The target is the GreA/GreB C-terminal domain-containing transcription elongation factor of a Legionellales bacterium: MNRAFVKELDGDQAETDLPVRPQSKHPNYITMKGLEKQKAYLHELILECSVLKTSNTLADKNKIKLLNADITYLKQRVESAIPIKVEAQEGEDIRFGATITLADENNTQYKFTIVGQDEVDTENGLISWVSPLASALIGKQAGDMITWARPIGALELEIEEFYYKG

The starting design is a 75-residue minibinder: MLERLRERLRERFPEEEAEDAAKLVNPYLEFYGDPDDEGALLFFIKRMLRSKYDYEKIDEMAEAGWEILREILSE

Predicted starting complex, target first:
């Protein structure tokens, strides 16, 4: 934290008057599609910010500060991105970008896709490659058993199949 | 964890907002995996709530969710 405080004090940090948001310590893997979405979102925020700058209300000034902090953060995420071409993934084991079907002892089905940290979508089953669930899946094969250590209780799952769909 | 998040968030937000934030913060640990990644959690919450709330409200909810999560995890 002290390193960020004393570094050059770039203009975005000075303009926001907000703490610098720390970057993740993990490699920034992201699907090619996810990076396109992230760049589009960054562009959207920049446009929203520019529209608000024509306004002179106190509420708009606060929104501009918040948007600038997010824009600064997202620029760093786009810059550090390591895009992965999911459809080019190969192998007999689960890796980044895999879509996996699992079943518990009651034959309840679960389906997840391993994606980057910035692509998580709990409603659509997109899980971060650094999550405990993804960590338990990576390197496994169809037929393997895993334990999903959830806050509400561990669940034993069998990997039924997986595939890559970019 | 979810009930504690709900209780703490209701002290600061109307019931619907508190529920929306709590439901995102709680599964974060299952799907993101690193409770120390403030930027990742804030980005996730804001992205997931964009369609329902204005930007300033979303920021308030995300920041409160992060703060309360850190408090609970430090107990």
């Amino acid at each position: 934290m002290n390193r960020a405080f004393v570094k050059e004090l770039d203009g975005d940090q000075a303009e926001t008057d907000l703490p610098v948001r720390p970057q993740s310590k993990h490699p920034n893997y992201i699907t090619m599609k996810g990076l396109e979405k992230q760049k589009a979102y960054l562009h959207e925020l920049i446009l929203e910010c520019s529209v608000l700058k024509t306004s002179n209300t106190l509420a708009d000034k606060n929104k501009i500060k918040l948007l600038n902090a997010d824009i600064t953060y997202l620029k760093q995420r786009v810059e550090s991105a390591i895009p992965i071409k999911v459809e080019a993934q190969e192998g007999e084991d689960i890796r980044f970008g895999a879509t996996i079907t699992l079943a518990d002892e009651n034959n309840t089905q679960y389906k997840f896709t391993i994606v980057g940290q910035d692509e998580v979508d709990t409603e659509n089953g997109l899980i971060s490659w650094v999550s405990p669930l993804a960590s338990a899946l990576i390197g496994k094969q169809a037929g393997d058993m895993i334990t999903w250590a959830r806050p509400i209780g561990a669940l034993e799952l069998e990997i039924e199949e997986f595939y890559y769909k970019g | 964890m979810l009930e504690r998040l709900r209780e703490r968030l209701r002290e600061r937000f109307p019931e619907e907002e508190a529920e929306d934030a709590a439901k995102l913060v709680n599964p974060y640990l299952e799907f993101y995996g690193d409770p120390d990644d403030e930027g990742a959690l804030l980005f996730f919450i804001k992205r997931m709530l964009r369609s329902k709330y204005d930007y300033e409200k979303i920021d308030e909810m995300a920041e409160a969710g992060w703060e309360i999560l850190r408090e609970i995890l430090s107990e």

The site has two adjoining parts. One is a helical face of the target, where Y41, L66, L67, Y73 and L74 lie among the acidic E44, E48 and D70. The other is a largely nonpolar patch of strands and loops, including F112, V120, T122, I127 and W148. Target Q117 and D118 lie between them, beside the loop from R21 to H26. The binder meets the helical face with its third and fourth helices, and the nonpolar patch mainly with its second.

All structures and binding effects described here are computed, and none has been measured. Each mutant is made from the best design so far, the incumbent, and is compared with it.

With F31I in place, predicted binding is about the same as for the starting design, which remains the incumbent. In the binder's second helix, F31 packs against target F112, T122 and I127 and forms a backbone-to-backbone hydrogen bond with S128. Isoleucine keeps F112, reaches W148 and bonds through its backbone to S131 instead, while binder Y28 and Y32 gain contacts nearby. The patch seems able to accommodate another hydrophobic shape.

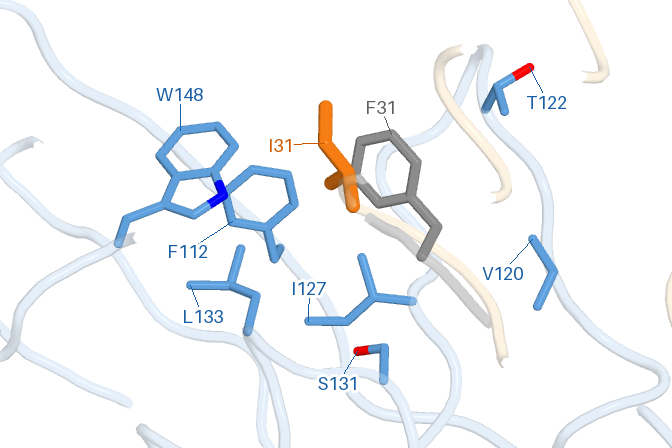
F31I is shown among target F112, T122, I127 and W148, with the old side chain in gray, the new one in orange and target residues in blue. The close-ups each come from a single predicted structure, whose polar contacts are dashed; the text goes by what most predictions agree on, which may be fewer bonds.

Following E30D/F44Q, the target is expected to be bound about as well as by the incumbent, and neither substitution is kept. Shortening the acid at binder position 30 preserves contact with target W148 and exchanges P151 for R150. In the third helix, glutamine gives up the phenylalanine's packing on target V120 and T122 and lies against D118. Binder Y32 now reaches T122, which may partly compensate.

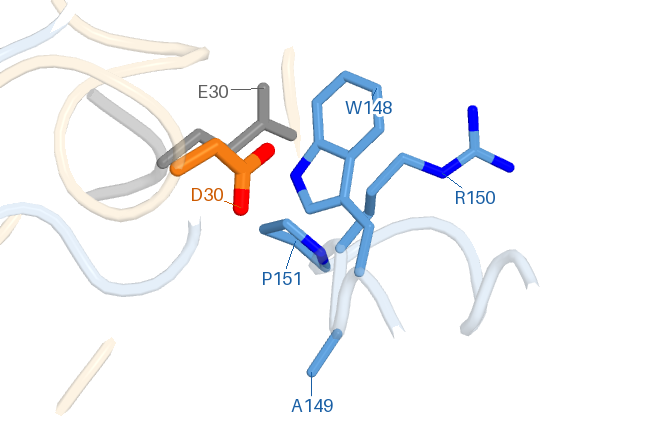
E30D is shown beside target W148, R150 and P151.

Grafting Y32V/E67D onto the incumbent improves its predicted grip, and this mutant becomes the incumbent. Binder Y32 packs on target Q117 and V120 and hydrogen-bonds to the Q117 backbone. The smaller valine retains V120 and gains a backbone hydrogen bond to S128, while binder F31 picks up target L133 and binder E38 picks up P22. Removing the ring may let the second helix settle against the strand. Position 67 has no steady target contact with either acid, although its contribution cannot be separated.

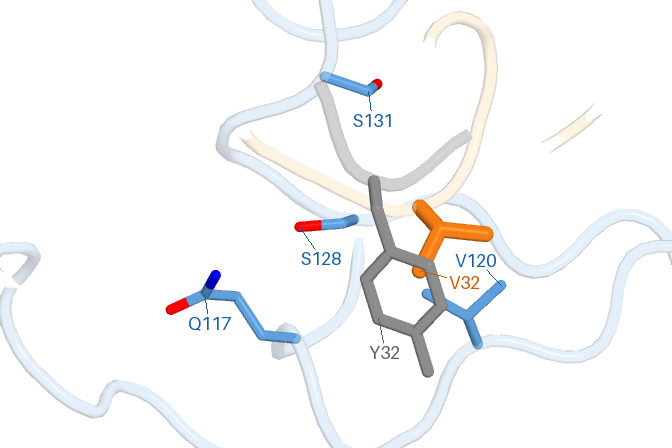
Y32V is shown with target Q117, V120, S128 and S131.

The A40R/E56Q mutant is predicted to bind far less strongly than the incumbent, and no reliable complex emerges. Binder A40, early in the third helix, only grazes target Y73 and Q117, and arginine would put a long cation there near target R77. In the fourth helix, E56 hydrogen-bonds to target N62 and packs on K63 and L66; glutamine removes a negative charge beside that lysine. Either change could be responsible.

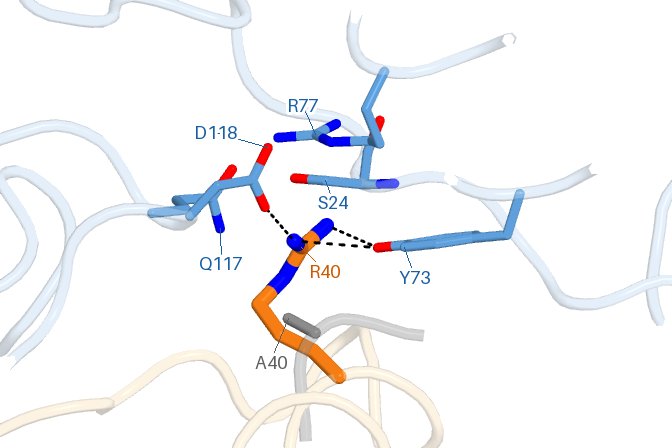
A40R is shown near target S24, Y73, R77 and Q117.

With F43R/K46R in place, modelled binding is far weaker than the incumbent's, and the binder's placement becomes uncertain. Binder F43 sits centrally against target Y41, Y73, L74 and D118, a mostly nonpolar setting in which a charge is probably costly. Binder K46 forms a salt bridge with target D70 but also lies near R21. Arginine preserves that charge in a bulkier form, and its separate effect is unknown.

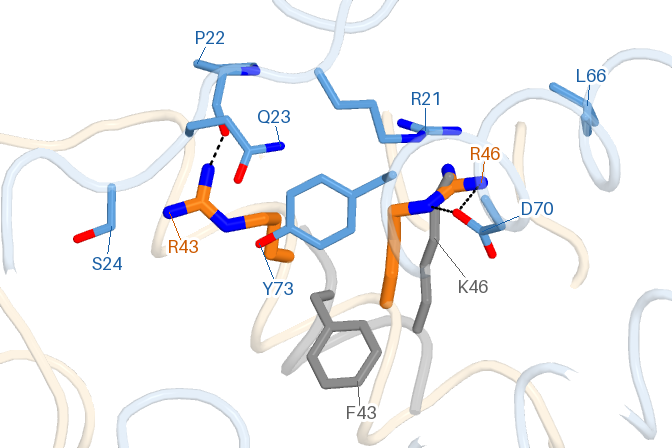
F43R and K46R are shown with target R21, L66, D70 and Y73.

Following D37P/E56R, the target is predicted to be bound far worse than by the incumbent, with no dependable binding geometry. Binder D37, in the loop before the third helix, hydrogen-bonds to target S24 and Q117, which a proline side chain cannot do. E56R meanwhile reverses the charge next to target K63. Lost polar bonds and new repulsion are both plausible causes.

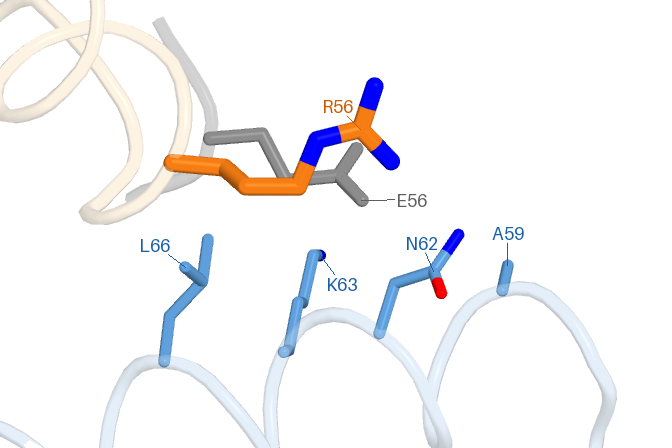
E56R is shown near target N62, K63 and L66, with the mutant laid onto the earlier design's pose.

Grafting F31L/Y55W onto the incumbent greatly loosens its computed grip and leaves the complex ill defined. Binder F31 by now touches target F112, T122, I127, L133 and W148. In the fourth helix, Y55 rests on target L66 and L67 and hydrogen-bonds to D70, and tryptophan is larger and lacks its hydroxyl. The earlier tolerance of isoleucine at 31 casts some suspicion on Y55W, but that result came before Y32V.

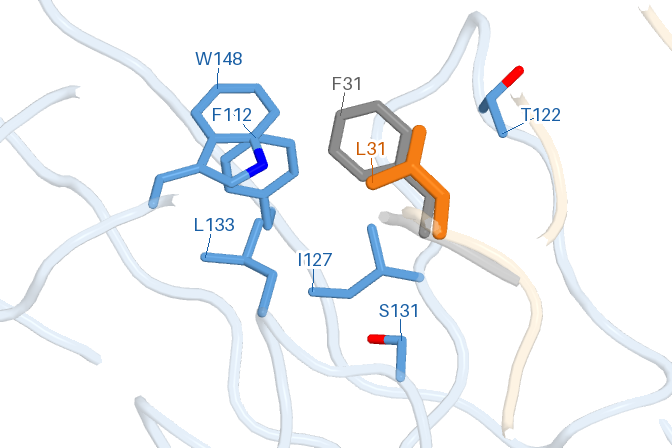
F31L is shown among target F112, T122, I127, L133 and W148.

The D37K/G39W mutant is expected to bind much less strongly than the incumbent, and it finds no convincing position on the target. Lysine replaces the short acceptor that engages target S24 and Q117 with a long, positive donor. Binder G39, at the start of the third helix, comes close enough for its backbone to hydrogen-bond to target Y73, so an indole may not fit there.

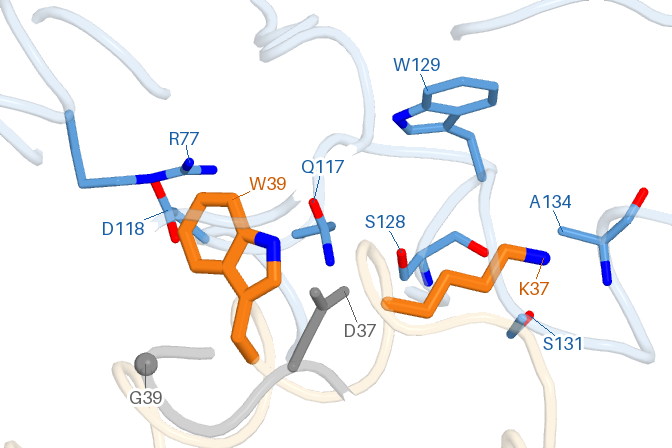
G39W and D37K are shown with target R77, Q117, D118 and S128, the mutant being laid onto the earlier design's pose.

With N26M in place, predicted binding is about equal to the incumbent's, and the substitution is not retained. Binder N26, in the second helix, has no steady contact with the target, and methionine merely brushes target P151, while binder F31 loses L133. A hydrophobic side chain at this rim apparently buries too little surface to help.

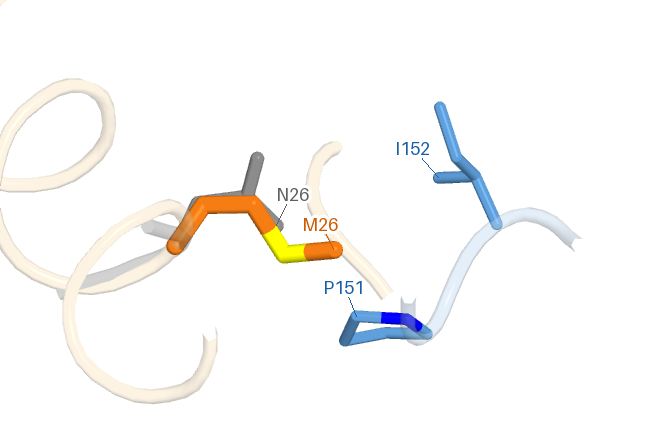
N26M is shown beside target P151 and I152.

Following A40L/D59E, the target is expected to be bound far worse than by the incumbent. Leucine packs on target Q117 and bonds through its backbone to Y73, but binder G39 loses its own bond to Y73, F43 leaves target D118, and R47 loses its bond to the V120 backbone. In the fourth helix, E59 keeps the aspartate's contact with target L66 while bringing its charge near D70. A displaced third helix, repulsion between the acids, or both could account for the loss.

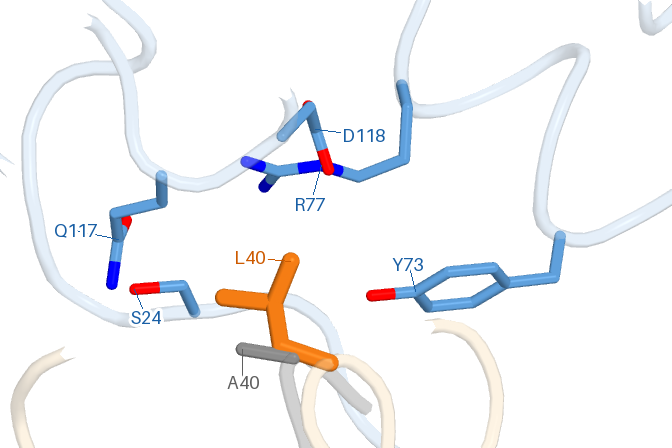
A40L is shown with target S24, Y73, Q117 and D118.

Grafting F31V/R47W onto the incumbent sharply weakens its predicted grip, and no trustworthy arrangement is found. Valine would fill less of the nonpolar patch than binder F31 does. In the third helix, R47 hydrogen-bonds to the backbone of target V120, and a rigid indole is unlikely to reproduce the reach of its guanidinium. The pair does not reveal which matters more.

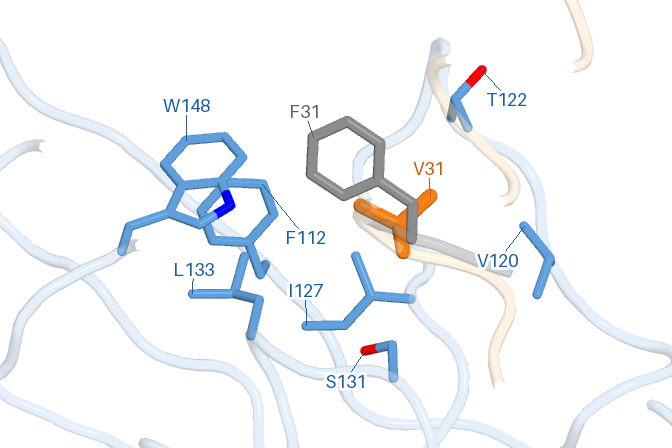
F31V is shown among target F112, V120, I127, L133 and W148.

The E30R/G39S mutant binds far less strongly than the incumbent in the prediction. Binder residue 30 exchanges packing on target P151 for a backbone hydrogen bond to W148. Serine 39 packs on target R21 and Y73 and bonds to the P22 backbone, replacing the glycine's backbone bond to Y73. Binder F31 and V32 both lose their backbone bonds to target S128, and V32 leaves V120, which suggests that the new contacts come at the cost of the second helix's seating.

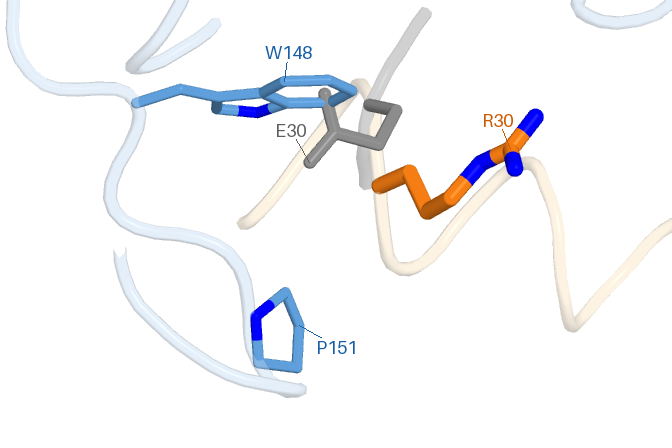
E30R is shown with target W148 and P151, the old binder being laid onto the new pose.

With R50Y in place, computed binding is far weaker than for the incumbent. Binder R50, in the third helix, lies on target Y41 and forms salt bridges with E44 and E48. Tyrosine makes no steady target contact, and binder E56 also loses its hydrogen bond to target N62. This lone substitution suggests that the acidic end of the site needs a long, positive side chain.

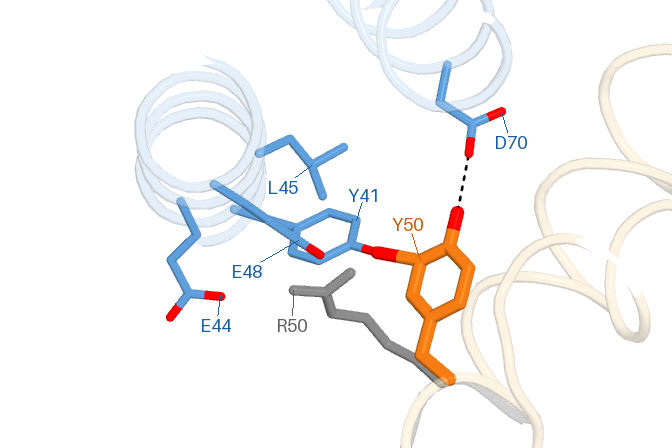
R50Y is shown near target Y41, E44 and E48.

Following A40I/M61I, the target is predicted to be bound better than by the incumbent, and both substitutions are carried forward. Where alanine barely reaches the target, I40 packs on target S24 and Q117, although binder E38 loses P22. Position 61, in the fourth helix, has no steady target contact before or after and could act through the binder's fold. Isoleucine, branched close to the backbone, may fill the space at 40 better than leucine or arginine, but each was tested with a different partner.

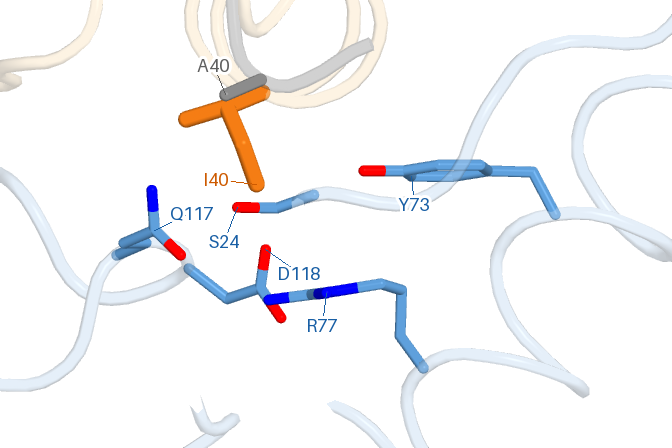
A40I is shown with target S24, Y73, R77 and Q117.

Grafting R47M onto the incumbent loosens its modelled grip by a large margin. Binder R47 here donates hydrogen bonds to the backbone of target D118 and V120. Methionine packs on target Y41 but cannot supply those bonds, and binder R50 loses its salt bridge to target E48 while binder D59 approaches the like-charged D70. Nonpolar length alone seems a poor replacement for the guanidinium, consistent with the R47W pair.

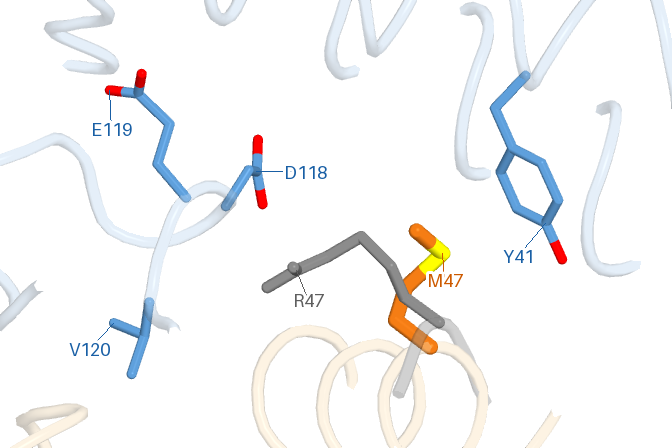
R47M is shown with target Y41, D118 and V120.

The D37S mutant is predicted to bind far less strongly than the incumbent, without a well-determined complex. Serine is small and polar, but it is shorter than aspartate and uncharged, and probably cannot link target S24 and Q117 in the same way. Since it is the only change, it implicates binder D37 directly and agrees with the results for the proline and lysine pairs.

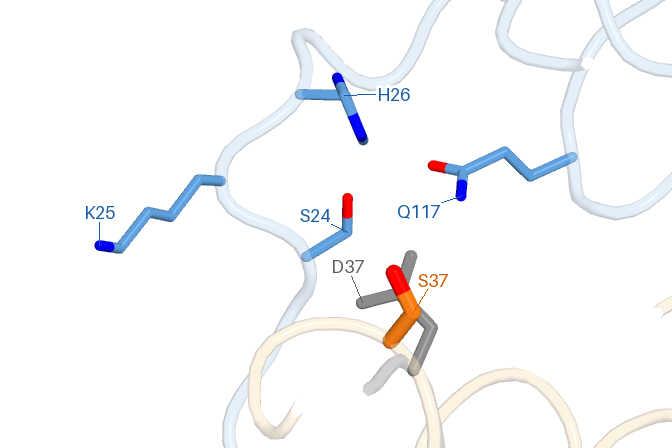
D37S is shown beside target S24, H26 and Q117.

With P27K in place, predicted binding is stronger than for the incumbent, and the mutant takes its place. Binder P27 packs on target T122, which lysine scarcely touches. Binder R47 gains target Y41, while F31 loses F112 and L133. These contacts do not explain the gain. One possibility is that replacing proline lets the second helix adopt a more favorable shape.

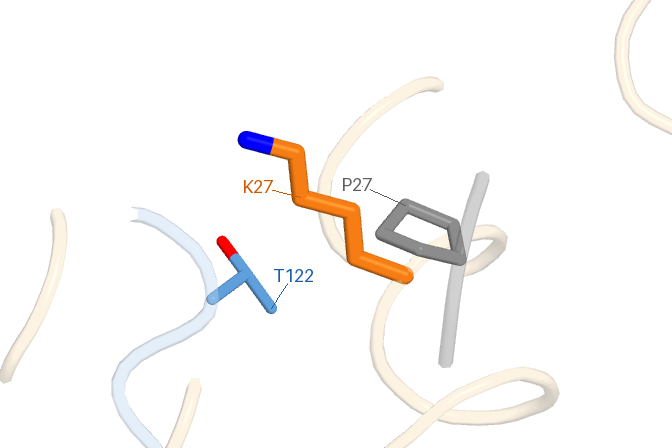
P27K is shown beside target T122.

Following E38G/F43L, the target is expected to be bound about as well as by the incumbent, which is retained. Glycine gives up binder E38's packing on target P22. Leucine keeps target Y73 and meets D70 but loses Y41, L74 and D118. Binder I40 shifts from target S24 toward R77, and G39 loses its bond to Y73. In this pairing, at least, a smaller hydrophobic residue suffices at 43.

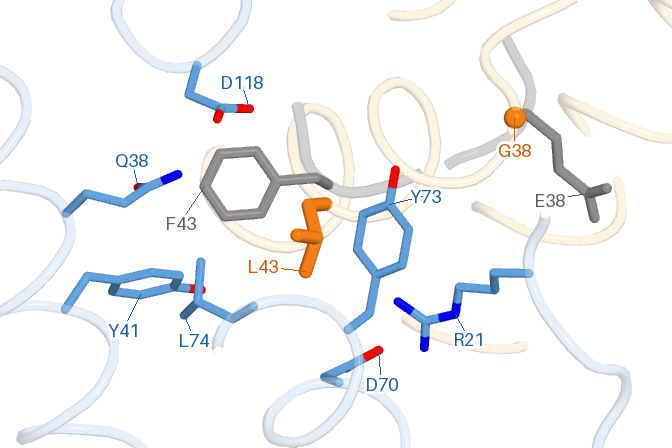
F43L and E38G are shown with target R21, Y41, D70, Y73 and L74.

The best design overall carries P27K/Y32V/A40I/M61I/E67D. It is predicted to bind far better than the starting design, with a confidently modelled interface, and its sequence is: MLERLRERLRERFPEEEAEDAAKLVNKYLEFVGDPDDEGILLFFIKRMLRSKYDYEKIDEIAEAGWDILREILSE

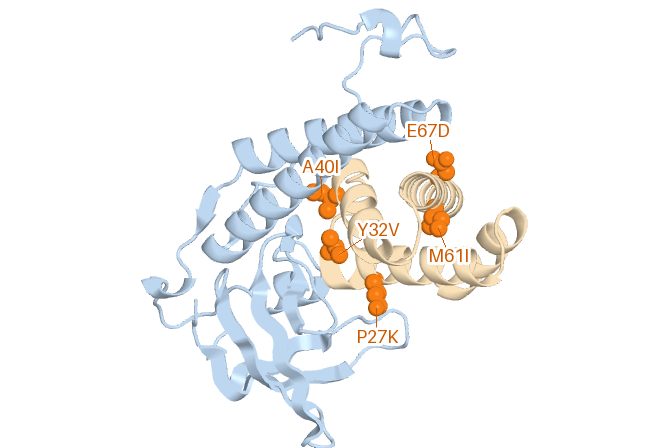
The whole final complex is shown with the target in pale blue, the binder in pale orange and the side chains that differ from the start as orange spheres.

The predictions most clearly favor conserving the binder's polar anchors: aspartate at 37 for target S24 and Q117, arginine at 47 for the target backbone around D118, and arginine at 50 for target E44 and E48. Replacing any of these alone causes a large predicted loss. They also support keeping binder G39 close to target Y73, binder K46 and Y55 against target D70, and binder E56 beside target N62 and K63, although these positions were changed only in pairs.

Around these anchors, the predictions favor hydrophobic side chains of suitable shape. The best design has phenylalanine at 31 on the target's nonpolar patch and at 43 on its helical face, with isoleucine and leucine respectively tolerated in the backgrounds tested. Valine at 32 and isoleucine at 40 each belong to a favored pair, and lysine is preferred to proline at 27. The changes to avoid appear to be those that remove an anchor's charge or hydrogen bonds, crowd position 39, put a cation at 40, 43 or 56, extend an acid toward target D70, or pull the second helix away from target S128.